User: The surface this antibody Fv covers on Chitinophaga 7,8-dihydroneopterin aldolase spans a strand, two helical stretches and nearby loops.
Target: MLTVGLEQATFRAFHGLYPEERVIGNDFVVDLFVTIPGTHHIDTISETVNYQGLYNVVKKIMAIPQPLLEQVVYSISDAVKEKYPEIKRAVISLKKMNPPMGASVRNSIVTLEKNY
Starting Fv: VH: QVQLVQSGAEVKKPGASVKVSCKAFGYTFTKFAIHWVRQAPGQGLEWVGWILPSSGKTNYAQKFQGRVTMTRDTSISTAYMELSRLRSDDTAVYYCARVADGTPGLGIWGQGTMVTVSS VL: DIQMTQSPSSVSASVGDRVTIACRASESIYVNLNWYQQRPGKAPQLLIYAADLLLSGVPSRFSGSGSGTDFTLTINSLQPEDFATYYCQQYYREPYTFGGGTKLEIK

The two are predicted to dock like this:
Amino acid sequence: MLTVGLEQATFRAFHGLYPEERVIGNDFVVDLFVTIPGTHHIDTISETVNYQGLYNVVKKIMAIPQPLLEQVVYSISDAVKEKYPEIKRAVISLKKMNPPMGASVRNSIVTLEKNY
Amino acid sequence: QVQLVQSGAEVKKPGASVKVSCKAFGYTFTKFAIHWVRQAPGQGLEWVGWILPSSGKTNYAQKFQGRVTMTRDTSISTAYMELSRLRSDDTAVYYCARVADGTPGLGIWGQGTMVTVSS
Amino acid sequence: DIQMTQSPSSVSASVGDRVTIACRASESIYVNLNWYQQRPGKAPQLLIYAADLLLSGVPSRFSGSGSGTDFTLTINSLQPEDFATYYCQQYYREPYTFGGGTKLEIK
Repeated sequence: MLTVGLEQATFRAFHGLYPEERVIGNDFVVDLFVTIPGTHHIDTISETVNYQGLYNVVKKIMAIPQPLLEQVVYSISDAVKEKYPEIKRAVISLKKMNPPMGASVRNSIVTLEKNY
Repeated sequence: QVQLVQSGAEVKKPGASVKVSCKAFGYTFTKFAIHWVRQAPGQGLEWVGWILPSSGKTNYAQKFQGRVTMTRDTSISTAYMELSRLRSDDTAVYYCARVADGTPGLGIWGQGTMVTVSS
Repeated sequence: DIQMTQSPSSVSASVGDRVTIACRASESIYVNLNWYQQRPGKAPQLLIYAADLLLSGVPSRFSGSGSGTDFTLTINSLQPEDFATYYCQQYYREPYTFGGGTKLEIK
């Protein structure tokens, strides 16, 4: 099995339950790792999941506001599987930076581990 | 059935104020911001600001800060935009708008309110 | 403020043509860009959000592309009803500024 992924992909996005979040937005950080059947002989880029393709999926999903961060990570999971049907497992971490919580919390986080 | 309906055309003199209304139909008024966008005759679109009907919180483009006031009345699902100290270059169609469901784009627009400022 | 620059300011084309309209942001807005169509005497209508996602009901001859600072709206096989003014708008950071518009005229 081969795992490829993105680390620390950053976005300005409008996810959240509060109406203010949906008009002002927040900074988000996404980690995405996908696992595919490994071969020792990968001859072309078309025979493997590529980083730009993964980034483009995440970028599109992050541009569509959702009320819950859980909905966002499930949407990413579905979209990467649709684009790359060979994916067997995905691990997706979505952080909302500087959440409005009054305490000294750097981020809130949702992590989805999906086996297809 | 989701709809925004605005008040009628206004003719004002320089130095006056105008208050345009925007009544919402077919959705929960407090769930979405109301944006205001204007368009001078033959010109492009200009974002004025937004109001959150739930809290009454507003944010205005700097150009309008100090002259614009946005308010709402949640009991009649109506947003208002008031522009004071009117000048001839405030002559424009004023639109209220809301995002289309599940998008960040302004997909629901009022019909527009023409405000003419002339002596 | 993020300035949005559209080009050309106007374009004339024939039915069936492919038309491309450009929009440039003064700083990166990632993919936080909307496209609108405004027919004469009407309110604007949303066509595209997130740079390249078509709103439901928008004909497939419309497409968007780009990220960062450079964006494009393309109309394939231009129809008579497509003569209108087109505006981009960034929604990355307030104020949510519009481009100056591109007027599309049918020859």
What is that surface like?

Expert: It mixes nonpolar residues, such as F11, F14, V23 and I24, with charged ones, such as R12, E20 and K59. All structures and binding effects here are computed, not measured. HC and LC mark the binder's heavy and light chains, each numbered sequentially; unprefixed residues are the target's.

User: LC E94 only grazes V23 and I24. Is LC E94Q worse at binding than the start?

Expert: No, it's predicted to be far better and becomes the running best. The glutamine just brushes I24, but hydrogen bonds appear from LC Y96 to I24's backbone and from LC A50's backbone to K59. Removing a charge beside nonpolar residues probably helps.

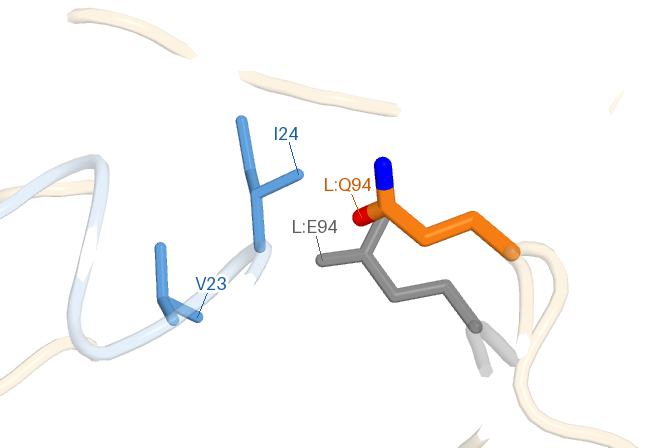
LC E94Q near V23 and I24, with the old side chain gray, the new orange and target residues blue. The close-ups each come from a single predicted structure, whose polar contacts are dashed; the description keeps to bonds found in a majority of the models.

User: HC P104 rests on F14. Does HC P104L improve recognition?

Expert: No, predicted recognition worsens sharply. Leucine reaches both F14 and P65, but the two newly gained hydrogen bonds disappear. Proline's rigid ring may hold this loop in shape.

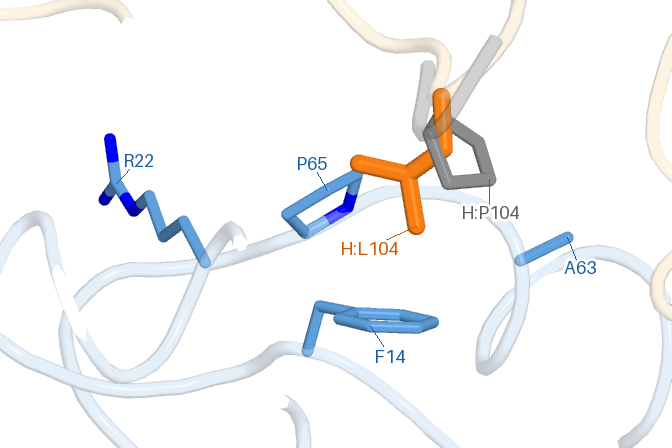
HC P104L with target F14, R22, A63 and P65.

User: LC N32 lies against R12 and hydrogen-bonds to its backbone. Should LC N32Y count as a downgrade?

Expert: Yes, a large predicted downgrade. Tyrosine bonds to the R12 and M62 backbones and touches F14 and A63, but the binder shifts, losing heavy-chain contacts with F14, E20 and V23. The ring seems too bulky for the original fit.

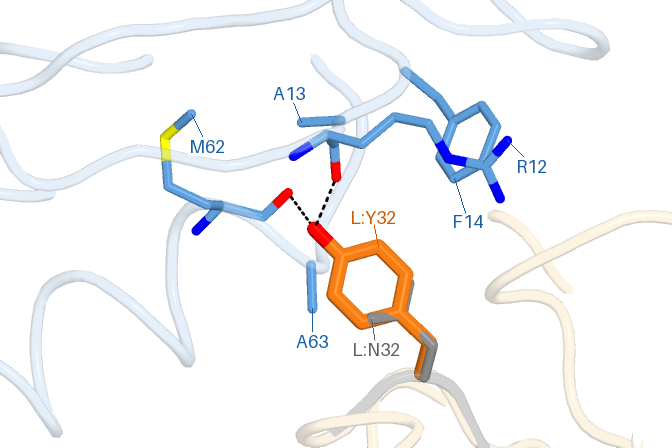
LC N32Y, the old binder overlaid on the new pose, with target R12, A13, F14, M62 and A63.

User: LC V31 sits against K59. Does LC V31Q improve binding?

Expert: No, modelled binding is much worse. No reliable placement emerges, so contacts can't explain why.

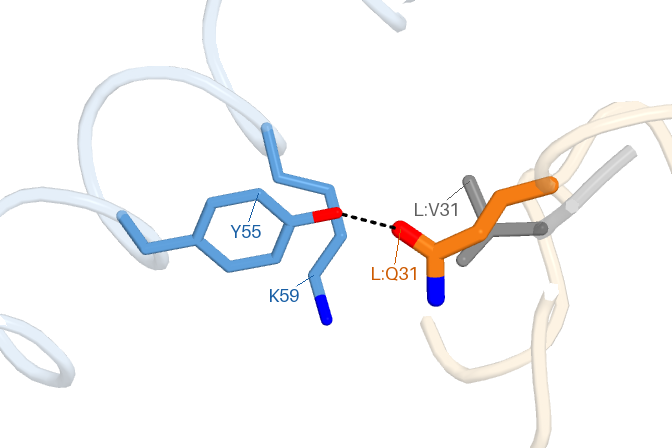
LC V31Q with target Y55 and K59.

User: LC Y30 skims T10, and LC Y49 skims A63. Suppose someone swaps in LC Y30W and LC Y49I. Is that an upgrade?

Expert: No, the prediction is more of a wash, so neither is kept. Tryptophan covers T10, F11 and R12, while isoleucine grazes A63 and I64. More contact need not mean a better design.

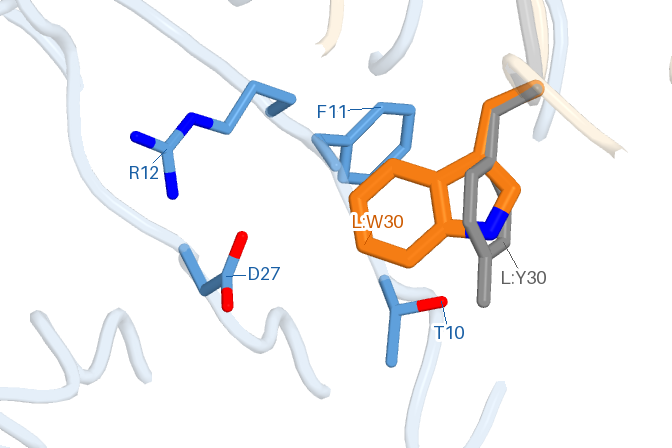
LC Y30W with target T10, F11, R12 and D27.

User: HC L52 nestles against P19, E20 and V23. Is HC L52N, paired with LC Y49N beside A63, worse than the running best?

Expert: Yes, far worse by prediction, and the complex has no dependable arrangement. Losing leucine's nonpolar contact is a plausible cause, but this step doesn't separate the mutations.

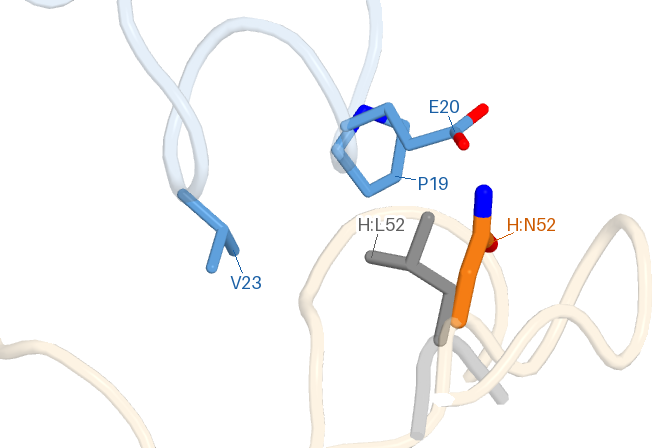
HC L52N with target P19, E20 and V23.

User: LC A50's backbone bonds to K59, and LC Y96 bonds to the V23 and I24 backbones. Do LC A50M and LC Y96E improve recognition?

Expert: No, computed recognition worsens greatly. Methionine keeps the backbone bond and presses on F11, K59, M62 and A63, but glutamate makes no lasting contact. The lost tyrosine bonds may be responsible. LC R93 also approaches the like-charged R12, though it gains a salt bridge with D27.

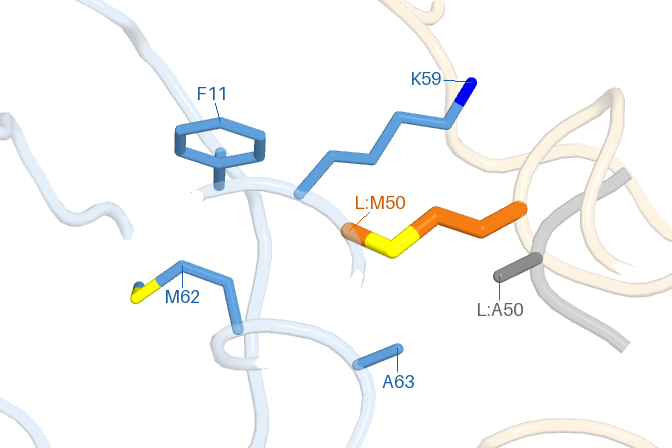
LC A50M with target F11, K59, M62 and A63.

User: LC L53 leans on K60. Is LC L53I a downgrade?

Expert: No, it's predicted to be a lateral move and isn't kept. Isoleucine also meets K60, suggesting either shape serves.

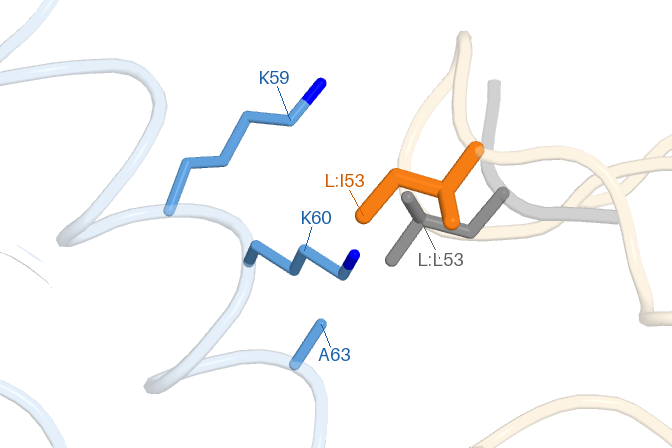
LC L53I with target K59, K60 and A63.

User: Does HC L52I, at the contact with P19, E20 and V23, improve binding?

Expert: No, expected binding is far worse. Isoleucine touches the same residues, so the contacts leave the drop unexplained.

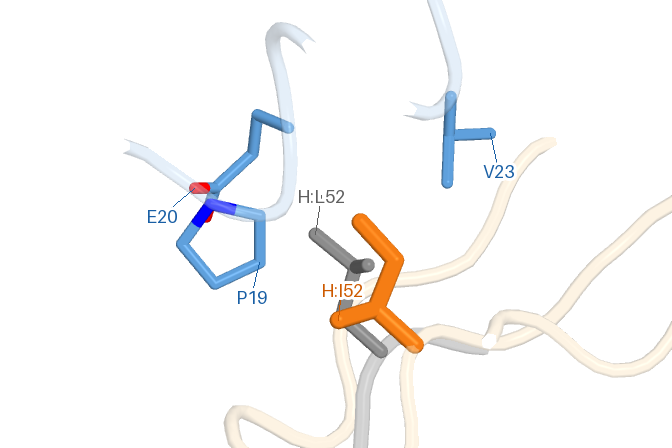
HC L52I with target P19, E20 and V23.

User: Suppose HC P104E replaces the proline on F14. Is that an upgrade?

Expert: No, a predicted downgrade. Glutamate contacts F14 and P65, and LC Q94 gains a bond to V23's backbone, but LC Y96 loses its bond to I24. Again, proline's stiffness may matter.

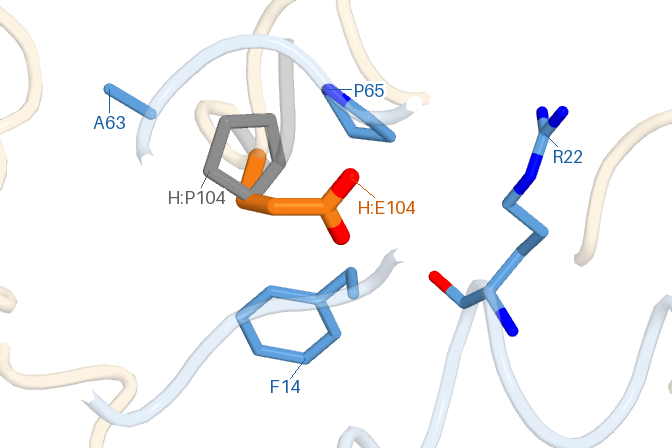
HC P104E with target F14, R22, A63 and P65.

User: LC Y30 hardly reaches T10. Is LC Y30L worse at binding than the running best?

Expert: No, it's predicted to be better, and joins LC E94Q in the running best. Leucine settles against F11, whose aromatic ring probably suits a compact nonpolar partner.

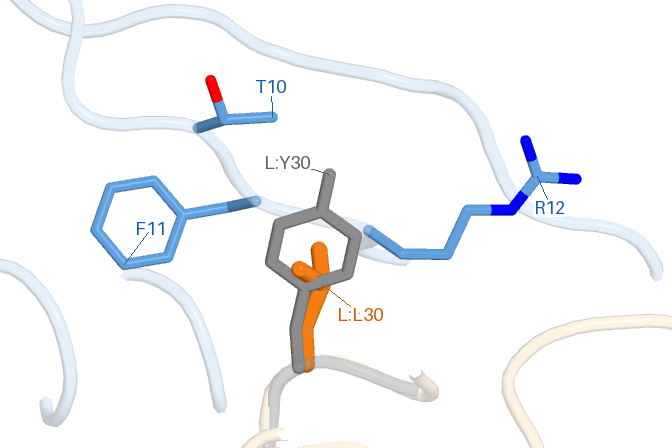
LC Y30L with target T10, F11 and R12.

User: HC L52 contacts P19, E20 and V23, and LC L53 contacts K60. Do HC L52I and LC L53I together improve recognition?

Expert: No, modelled recognition is about the same, and neither is kept. Both retain their contacts. The earlier HC L52I penalty doesn't recur, so it may depend on the surrounding sequence.

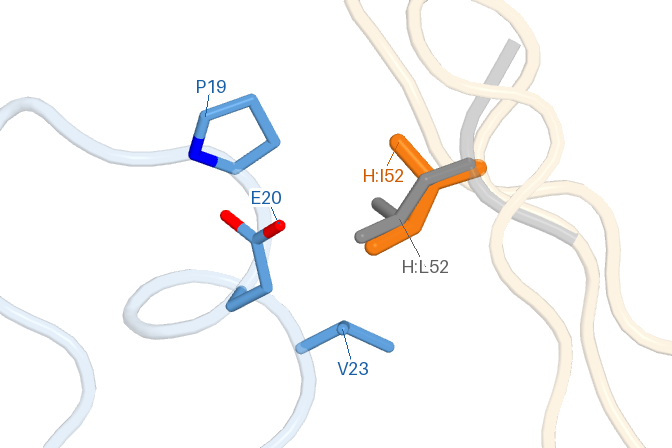
HC L52I with target P19, E20 and V23.

User: HC G102 brushes I64 and P65, while HC G105 has no stable contact. Should HC G102M with HC G105S be considered a downgrade?

Expert: No, a predicted upgrade, and both enter the running best. Their own contacts hardly change, but HC P104 gains P65 and LC Q94 bonds to V23's backbone, while LC Y96 loses its I24 bond. Replacing flexible glycines may steady the loop, though neither mutation can be credited alone.

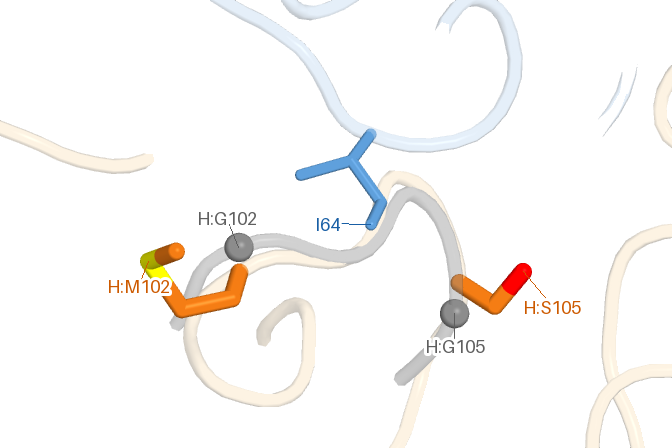
HC G102M and HC G105S with target I64.

User: LC N32 and LC Q94 bond to the R12 and V23 backbones, respectively. Do LC N32D and LC Q94I improve binding?

Expert: No, they make predicted binding much worse. Aspartate only skims R12 and F14, isoleucine finds no steady partner, and HC A33 leaves V23. Neither new side chain can donate a hydrogen bond as an amide does, which may explain the combined loss.

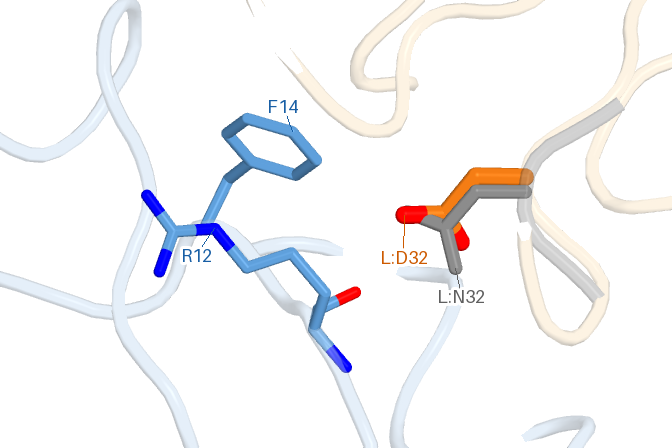
LC N32D with target R12 and F14.

User: LC L30 rests on T10 and F11, and LC Y49 grazes A63 and I64. Would swapping in LC L30D and LC Y49I be an upgrade?

Expert: No, a steep computed downgrade. Both new residues make only glancing contact, and packing is lost between LC N32 and R12, HC A33 and V23, and HC P104 and P65, despite gains at HC M102 and HC T103. Charge beside F11 is the likelier culprit, since LC Y49I also appears in a neutral step, but neither is isolated.

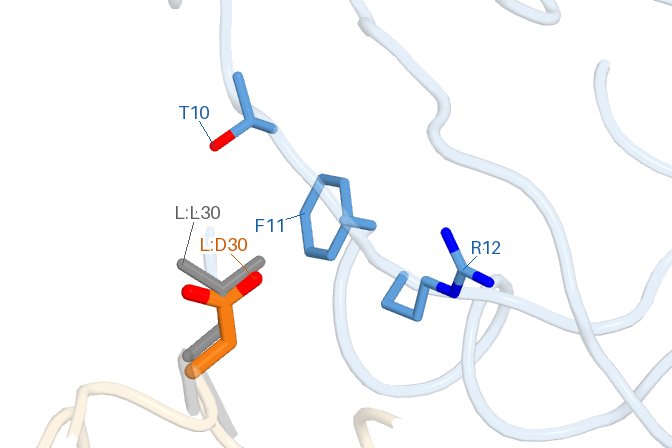
LC L30D with target T10, F11 and R12.

User: HC M102 brushes I64 and P65. Is HC M102G, with LC L30Q at the T10 and F11 contact, worse than the running best?

Expert: Yes, it's predicted to be worse. Glycine still brushes the same residues. Glutamine touches F11 and bonds to R12's backbone, but LC N32 loses its packing against R12. A looser loop, a more polar neighbor for F11, or both could be responsible.

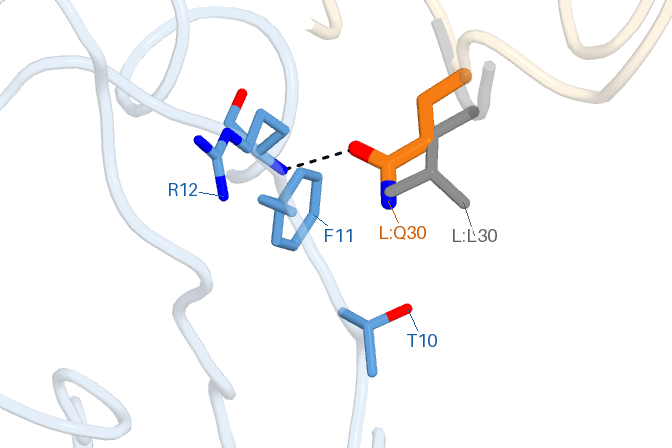
LC L30Q with target T10, F11 and R12.

User: Which design ranks best overall?

Expert: The one carrying LC Y30L, LC E94Q, HC G102M and HC G105S. It is predicted to bind far better than the start, with a confidently modelled interface.
Its sequence: VH: QVQLVQSGAEVKKPGASVKVSCKAFGYTFTKFAIHWVRQAPGQGLEWVGWILPSSGKTNYAQKFQGRVTMTRDTSISTAYMELSRLRSDDTAVYYCARVADMTPSLGIWGQGTMVTVSS VL: DIQMTQSPSSVSASVGDRVTIACRASESILVNLNWYQQRPGKAPQLLIYAADLLLSGVPSRFSGSGSGTDFTLTINSLQPEDFATYYCQQYYRQPYTFGGGTKLEIK

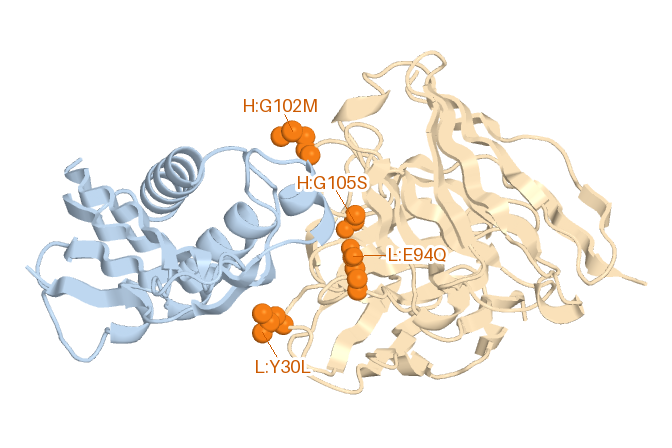
The whole final complex, target pale blue and binder pale orange, with side chains that differ from the start as orange spheres.

User: What does this target want from a binder?

Expert: The predictions favor uncharged hydrogen-bonding side chains facing its exposed backbone: LC N32 at R12, and LC Q94 and LC Y96 at V23.

Around those bonds they favor nonpolar packing: LC L30 on T10 and F11, LC V31 on K59, and HC P104 on F14 and P65, with HC M102 and HC S105 together replacing glycines. At P19, E20 and V23, HC L52 is safer than isoleucine, whereas LC L53 tolerates that swap.

HC A33, HC W50, LC Y91 and LC Y92 add packing, and salt bridges join HC K57 to E20 and LC D52 to K59, though no step tests these positions.

The predictions argue against a bulky ring at LC 32, glutamine at LC 31, replacing HC P104, and glutamate at LC 94. Acidic residues at LC 30, LC 32 and LC 96 also look unfavorable, although that evidence comes only from paired mutations.